Interviewer: The site on this AraC family ligand binding domain-containing protein from Halomonadaceae mixes strands and loops, polar groups and greasy side chains. How does a minibinder make up for the water it displaces there?

The target: MLNIPLSDVDHVARPLVAIGTDYSPGTLLDFHTHRRAQFLYGMTGVMEVNTDDGTWMVPPFSGVWLPEGKRHQVRMNEVSTRSLYIEPHVAPRTSPNCEVLVVTPLLHHLLLASAHIPALYKENGRDGALAQLLLYETGTGSGPATVCAPAP

The 89-residue starting binder: NNRAVPIPVTLRPDGDSSFPVTVMYLPNGLVAMRNKSPDFSLSDMRQKRLSDNEVEVTFVAKDKKTGKEYKLRLLVRLDGDRLTVEQIR

Here is the predicted structure of the unmutated complex.
């Protein structure tokens, strides 16, 4: 789905909601929370992600994992995004901390395709398979996953 | 290895102040940054690869108390398996 608010679709009985959004230069997403965990992928520009635990400066072709209920603010400098909003009980990551992930070529193309997944996708069809692969590829157990730990 | 390498850095926007950040060298050769300082905000991060083993990172640090802005420049160097970060100029 493209350029729609999460609030329109957050209630759907699906483990994953995928939304692509194009942000103008200097767009500020004020501090907010939502019950679904989020994988936020920026294809262009730098994302400035602010949380109670600090600020991340995230380059293009990288994503940020935002745990369920994590209070966050994002400044976009002309960023095309793909977000996955994931039900807590199926979240592929369990850390209470935000994490920066490098997006592989496979995950990049899966995220591009995710914009065409409707809110009420057929779970046993192609879009359901795509949603399951997205959950797998954003997890800690497969592909390149990056944990942003503090330096010792 | 496909994990970010965190590198602690003390930034000195002028001769009188300093604050810590973490530079994260990503597996794709790009750099992310984490700032936990309550006194400075970061913006406008840009990066330029200078060679196979050198990346220049530029960004703005704003002193939240005074509103003064500083343009900072880091050199991230890979020497074998070792990553180093140096603030230049």
């Amino acid at each position: 789905m493209l350029n729609i608010p999460l609030s329109d679709v957050d209630h759907v009985a699906r483990p994953l909601v995928a939304i692509g959004t194009d942000y103008s230069p200097g767009t500020l997403l004020d501090f907010h929370t939502h019950r679904r965990a989020q994988f936020l992928y920026g294809m262009t520009g730098v994302m400035e992600v602010n949380t109670d635990d600090g600020t991340w400066m995230v380059p293009p072709f990288s994503g940020v994992w935002l745990p369920e209920g994590k209070r966050h603010q994002v400044r976009m400098n002309e960023v095309s995004t793909r977000s996955l909003y994931i039900e807590p009980h199926v979240a592929p990551r369990t850390s209470p901390n935000c994490e920066v992930l490098v997006v592989t070529p496979l995950l990049h193309h899966l995220l591009l395709a995710s914009a065409h997944i409707p809110a009420l996708y057929k779970e046993n069809g192609r879009d359901g398979a795509l949603a399951q692969l997205l959950l797998y590829e954003t997890g800690t157990g497969s592909g390149p996953a990056t944990v942003c730990a503090p330096a010792p | 290895n496909n994990r970010a390498v965190p590198i602690p850095v003390t930034l000195r926007p002028d001769g009188d102040s300093s604050f810590p950040v973490t530079v994260m060298y990503l597996p794709n050769g790009l750099v992310a940054m984490r700032n936990k300082s309550p006194d400075f905000s970061l913006s406008d991060m840009r990066q330029k690869r200078l060679s196979d083993n050198e990346v220049e990172v530029t960004f703005v640090a704003k002193d939240k108390k005074t509103g003064k802005e500083y343009k900072l420049r880091l050199l991230v160097r890979l020497d074998g398996d070792r990553l180093t970060v140096e603030q230049i100029r």

Designer: It needs to supply hydrogen bonds and cover nonpolar surface. Initially, binder Met33 and Asn35 pair backbone to backbone with target Met57 and Thr55. All structures and outcomes here are computed predictions, not measurements.

Interviewer: Take p.Met33Phe+p.Ser43Pro in the binder. Met33 also rests on target Met57, while Ser43 grazes target Glu48 and Met57.

Designer: Predicted affinity decreases, so both are dropped. Phe33 keeps the pairing and packing, and Pro43 grazes only target Glu48. Proline may disturb the binder's fourth strand, but neither replacement is isolated.

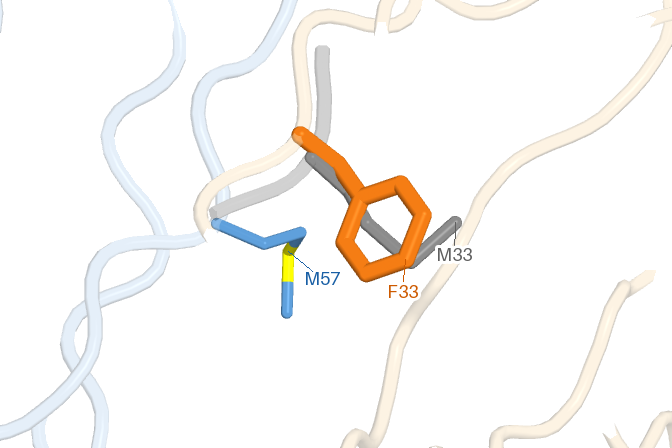
The binder's p.Met33Phe beside target Met57, with the old side chain gray, the new one orange and the target blue. Each close-up shows one of several predicted models, with close polar atoms joined by dashes; some don't hold up in repeat predictions, and the text doesn't count them.

Interviewer: What about p.Pro27Phe? This loop proline lies against target Val102.

Designer: It comes out far behind in the prediction, with no reliable placement of the binder. The loop may need proline's rigidity or compactness.

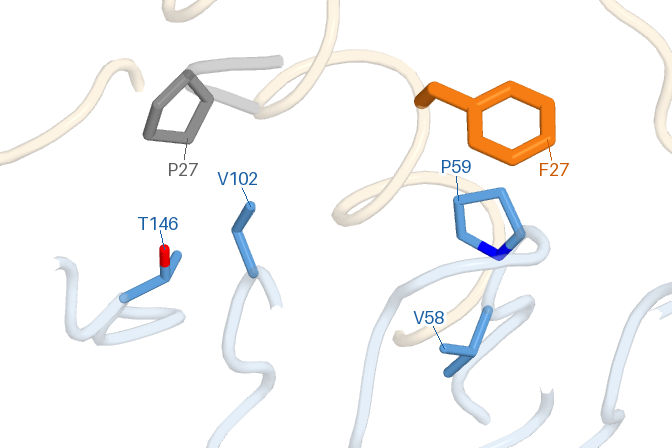
p.Pro27Phe overlaid on the earlier pose, near target Pro59 and Val102.

Interviewer: On either side, binder Leu26 touches target Pro59 and Val102, and binder Asn28 touches that same valine. What does p.Leu26Phe+p.Asn28Asp do?

Designer: It is about level by the score and is not kept. The binder shifts, Phe26 covers target Val100, Leu101 and Val102, and Asp28 finds no lasting partner. Gains and losses may cancel.

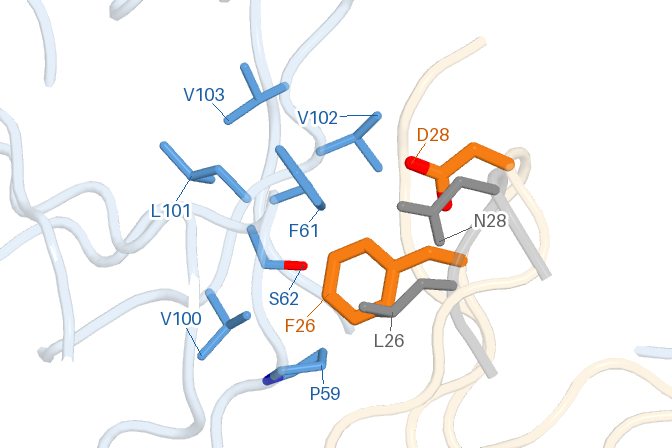
p.Leu26Phe+p.Asn28Asp near target Pro59, Val100, Leu101 and Val102.

Interviewer: And p.Met24Leu+p.Ala32Leu+p.Gln47Trp? Met24 sits on target Trp56, Ala32 skims target Met57 and Pro59, and Gln47 skims that proline too.

Designer: Predicted affinity decreases sharply. In a shifted pose, Leu24 meets target Cys148, Leu32 meets target Trp56, Val58 and Val100, and Trp47 meets target Val46 and Pro59. The added bulk may force a poorer fit.

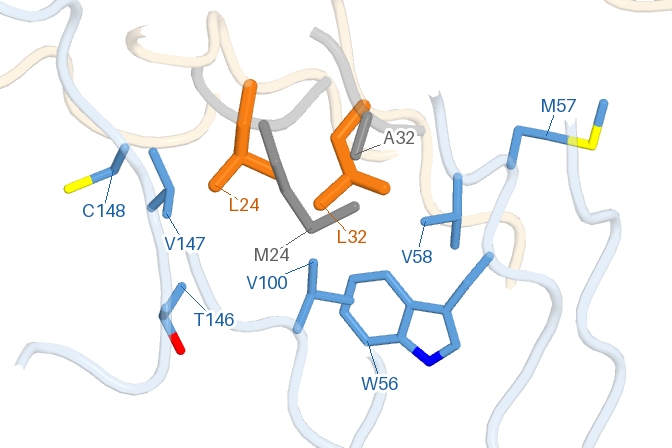
p.Met24Leu+p.Ala32Leu near target Trp56, Val58, Val100 and Cys148.

Interviewer: Binder Asn2 just reaches target Ala145 and Thr146. How does p.Asn2Met fare?

Designer: Predicted affinity is essentially unchanged. Met2 settles on target Ala145, perhaps too near the binder's flexible end to matter.

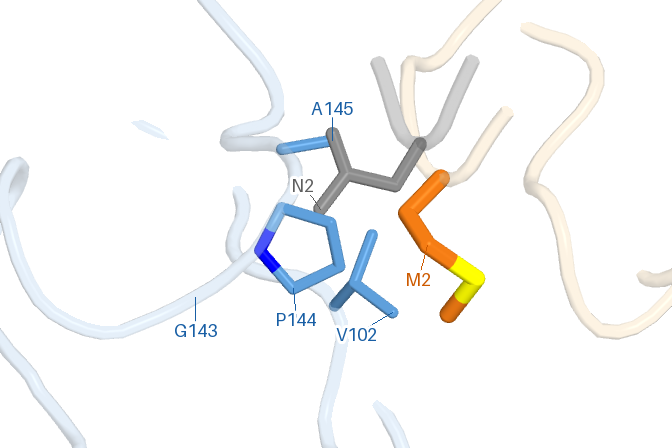
p.Asn2Met near target Pro144 and Ala145.

Interviewer: And p.Pro6Phe, where the first-strand proline has no consistent target contact?

Designer: The prediction is roughly a tie. Phe6 reaches target Pro150 without evident benefit, and the starting binder remains the best design so far.

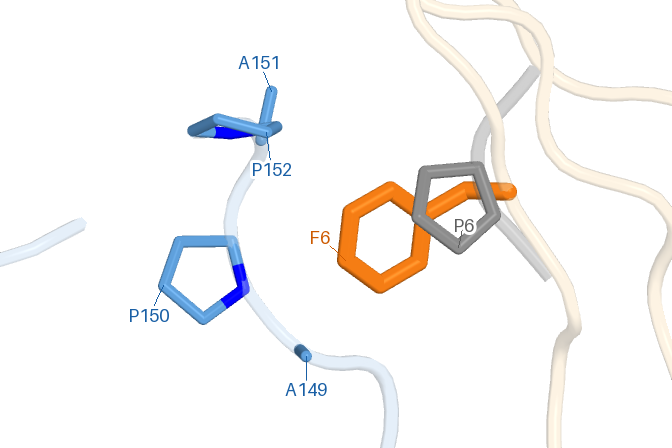
p.Pro6Phe beside target Ala149 through Pro152.

Interviewer: What happens with p.Leu26Gly+p.Leu30Gln? Both leucines cover target Pro59, and Leu26 also meets target Val102.

Designer: This step is inferior by the score. The binder moves and its Met24 gains target Val100, but Gly26 only brushes target Val102, and Gln30 only skims target Pro59 through Ser62. Lost nonpolar cover is a likely cost.

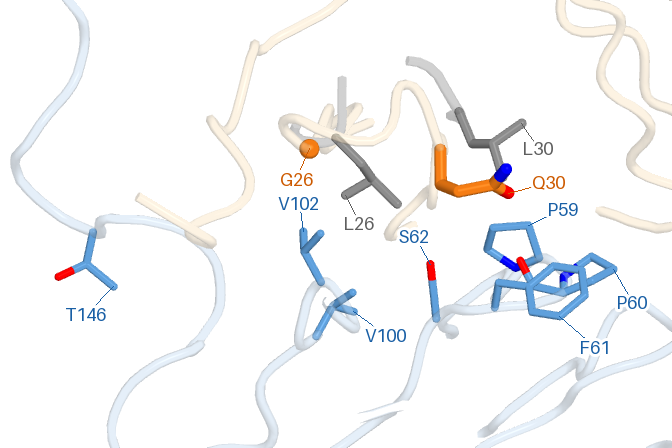
p.Leu26Gly+p.Leu30Gln near target Pro59 through Ser62 and Val102.

Interviewer: Consider p.Arg3Glu+p.Leu42Arg. Arg3 lightly contacts target Ala145, and Leu42 leans on target Met57.

Designer: The pair is far inferior by the score and yields no dependable pose. A charge against the nonpolar methionine could be responsible, though Glu3 may contribute.

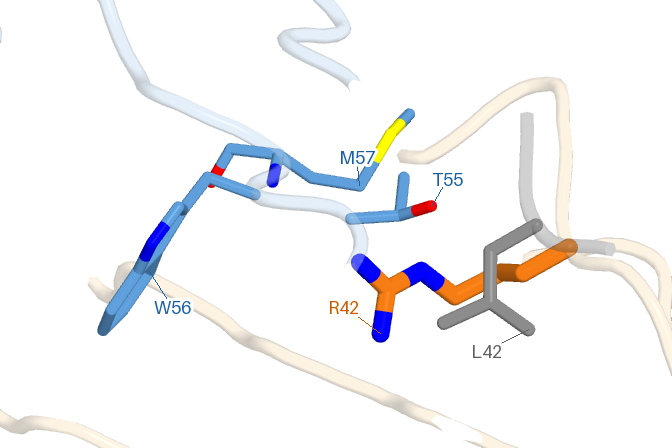
p.Leu42Arg with target Thr55, Trp56 and Met57.

Interviewer: How about p.Ala32Phe+p.Leu42Met, changing that leucine and the alanine that skims target Met57 and Pro59?

Designer: Predicted affinity decreases greatly, and the binder's placement is uncertain. Both steps that enlarge Ala32 fare badly, suggesting limited room, although neither changes it alone.

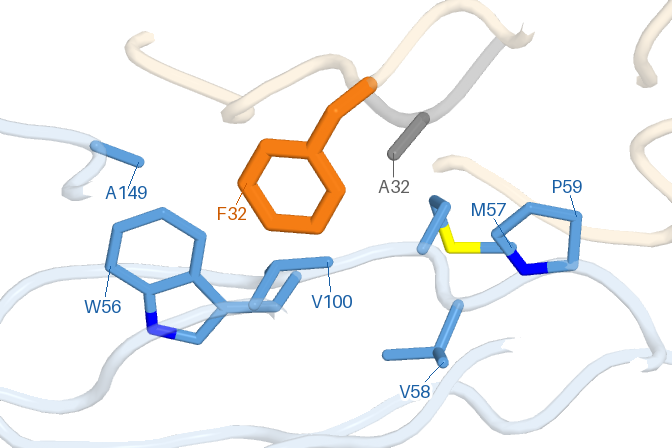
p.Ala32Phe with target Trp56 through Pro59.

Interviewer: In p.Pro8Lys+p.Leu42Glu+p.Met45Leu, Pro8 has no regular target partner, Leu42 touches target Met57, and Met45 spans target Val46, Met57 and Pro59. The result?

Designer: It comes out behind in the prediction. Lys8 stays unengaged, Glu42 still meets target Met57, and Leu45 retains only target Val46 and Met57. Binder Ala4 gains a backbone bond to target Ala145, but binder Leu26 and Asn28 leave target Val102. Both the charge at 42 and the lost packing could hurt.

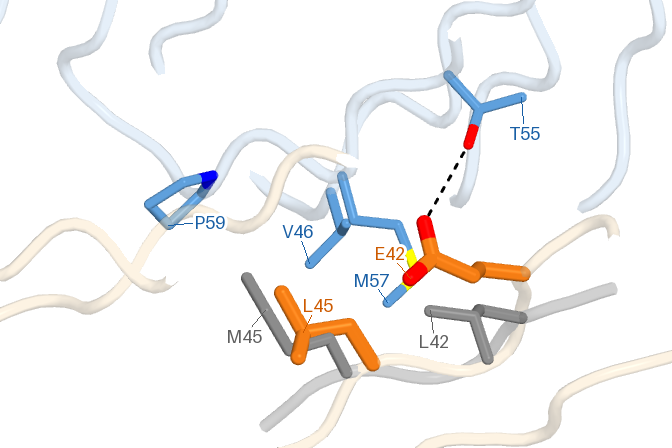
p.Leu42Glu+p.Met45Leu near target Val46, Met57 and Pro59.

Interviewer: What of p.Asn2Met+p.Val31Ile? Asn2 grazes target Ala145 and Thr146, and Val31 grazes target Pro59.

Designer: The score hardly moves, so neither is kept. Met2 lies against target Thr146 and hydrogen-bonds to it through its own backbone, apparently to little effect. Ile31 still only grazes the proline.

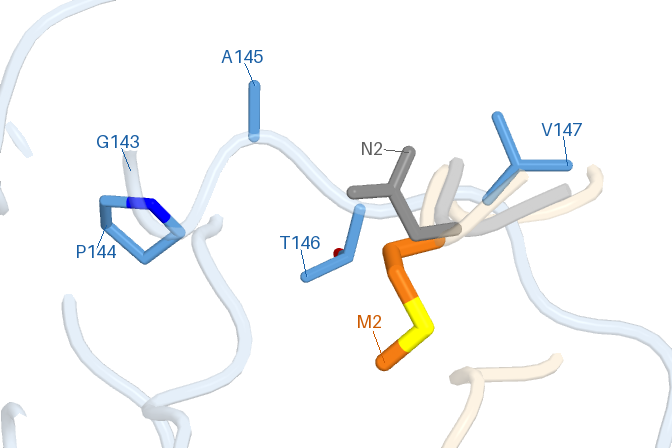
p.Asn2Met beside target Gly143 through Val147.

Interviewer: And p.Arg34Gln+p.Lys36Pro? Arg34 lies on target Trp56 and bonds to the backbone of target Asp53, a residue Lys36 just reaches.

Designer: It comes out about even, so the starting binder stays. Gln34 keeps the tryptophan contact without the bond, and Pro36 brushes target Asp53 and Gly54. The pose shifts, losing packing at target Val102 but gaining some at target Val100 and Pro59, which may compensate.

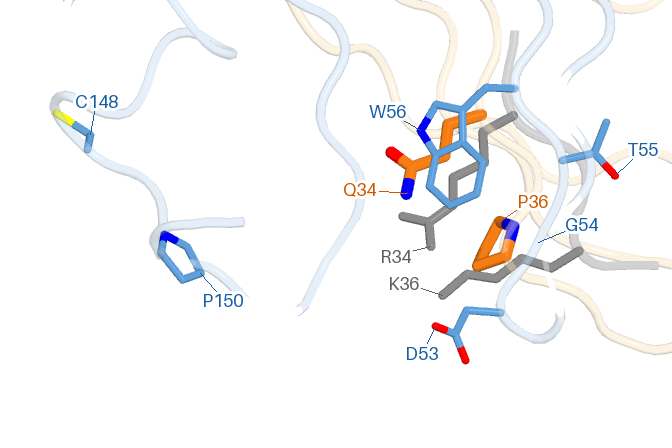
p.Arg34Gln+p.Lys36Pro near target Asp53, Gly54 and Trp56.

Interviewer: What does p.Leu42Ile do, at the leucine against target Met57?

Designer: Predicted affinity increases, making this the best design so far. Ile42 touches the same methionine, while binder Met45 loses target Pro59, so the contacts do not explain the gain. Isoleucine's beta branching may suit the strand better.

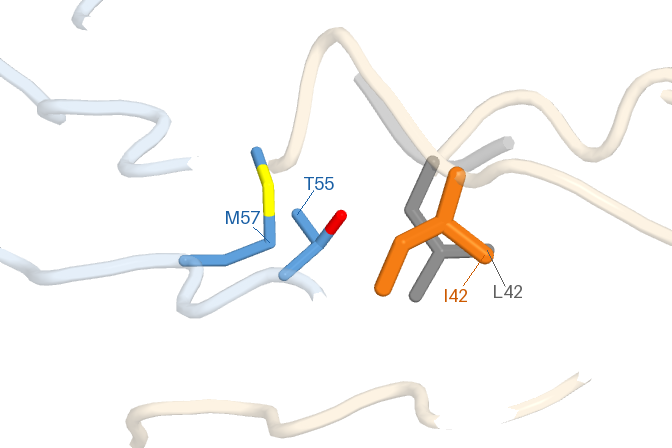
p.Leu42Ile beside target Thr55 and Met57.

Interviewer: With Ile42 in place, what about p.Asn35Asp, where the binder's backbone pairs with target Thr55?

Designer: That is inferior by the score and is discarded. The pairing survives, but the pose changes and binder Leu26 loses target Val102. The new negative charge may be unwelcome near target Asp53.

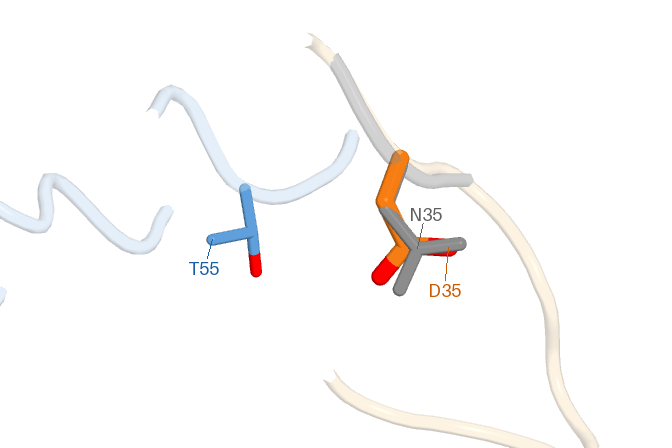
p.Asn35Asp beside target Thr55.

Interviewer: Take p.Leu30Arg+p.Met33Leu+p.Arg34His. These third-strand residues currently rest on target Pro59, Met57 and Trp56, respectively.

Designer: The trio comes out ahead in the prediction and is carried forward. Each keeps its partner, Leu33 preserves the backbone pairing, and His34 bonds to target Asp53's backbone, which Arg34 no longer does in the Ile42 design. As the pose shifts, binder Met24 and Leu26 gain target Val100, and binder Met45 regains target Pro59. Better overall seating is plausible, but no single replacement can take the credit.

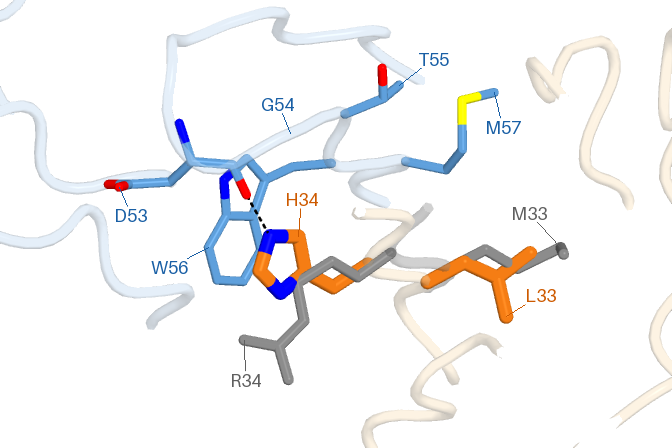
p.Met33Leu+p.Arg34His along target Asp53 through Met57.

Interviewer: And p.Pro6Ala+p.Tyr70His? Pro6 now sits against target Ala145, while Tyr70 makes no persistent target contact.

Designer: It is superior by the score, and both are kept. Ala6 pairs backbone to backbone with target Ala145, while His70 remains unengaged. Binder Ala4 and Met24 gain target Pro144, and binder Asn28 trades target Val102 for a bond to target Phe61's backbone. Alanine offers the backbone NH that proline lacks, which may help, but phenylalanine offers it too and brings no gain in the starting binder. Size, context or His70 may matter.

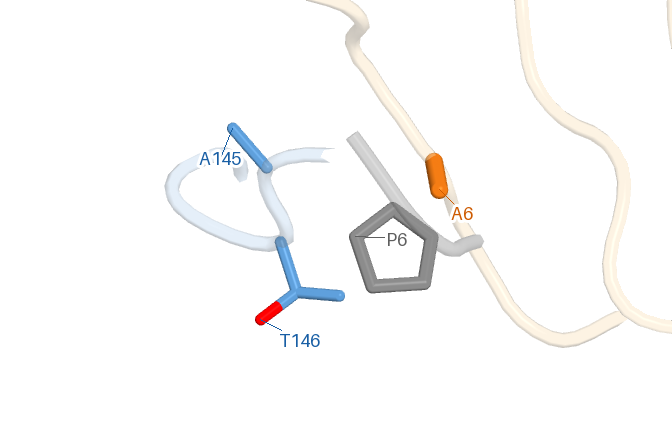
p.Pro6Ala beside target Ala145 and Thr146.

Interviewer: Which design is best overall?

Designer: The one carrying p.Pro6Ala+p.Leu30Arg+p.Met33Leu+p.Arg34His+p.Leu42Ile+p.Tyr70His. It comes out far ahead of the start in the prediction, with a confidently modelled interface.

Its sequence: NNRAVAIPVTLRPDGDSSFPVTVMYLPNGRVALHNKSPDFSISDMRQKRLSDNEVEVTFVAKDKKTGKEHKLRLLVRLDGDRLTVEQIR

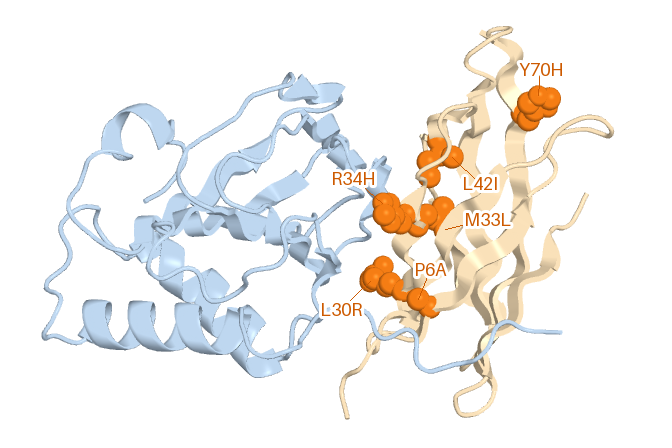
The whole final complex, with the target pale blue, the binder pale orange and side chains that differ from the start as orange spheres.

Interviewer: So what does this target want from a binder?

Designer: The predictions favor backbone pairing surrounded by nonpolar packing. Binder positions 33 and 35 pair with target Met57 and Thr55, and binder Ala4 and Ala6 with target Ala145. Medium-sized hydrophobic residues, the binder's Leu33, Ile42 and Met45, enclose target Met57, with isoleucine the only gain traced to one replacement.

Binder Met24 and His34 cover target Trp56, with the histidine also able to hydrogen-bond. Binder Leu26 and Arg30 cover target Pro59, the arginine presumably through its long hydrocarbon stem, and binder Pro27 holds target Val102.

The predictions disfavor phenylalanine at binder position 27 and aspartate at 35. Less certainly, since those replacements come in combinations, they also disfavor bulk at 32, charge at 42, glycine at 26 and proline at 43.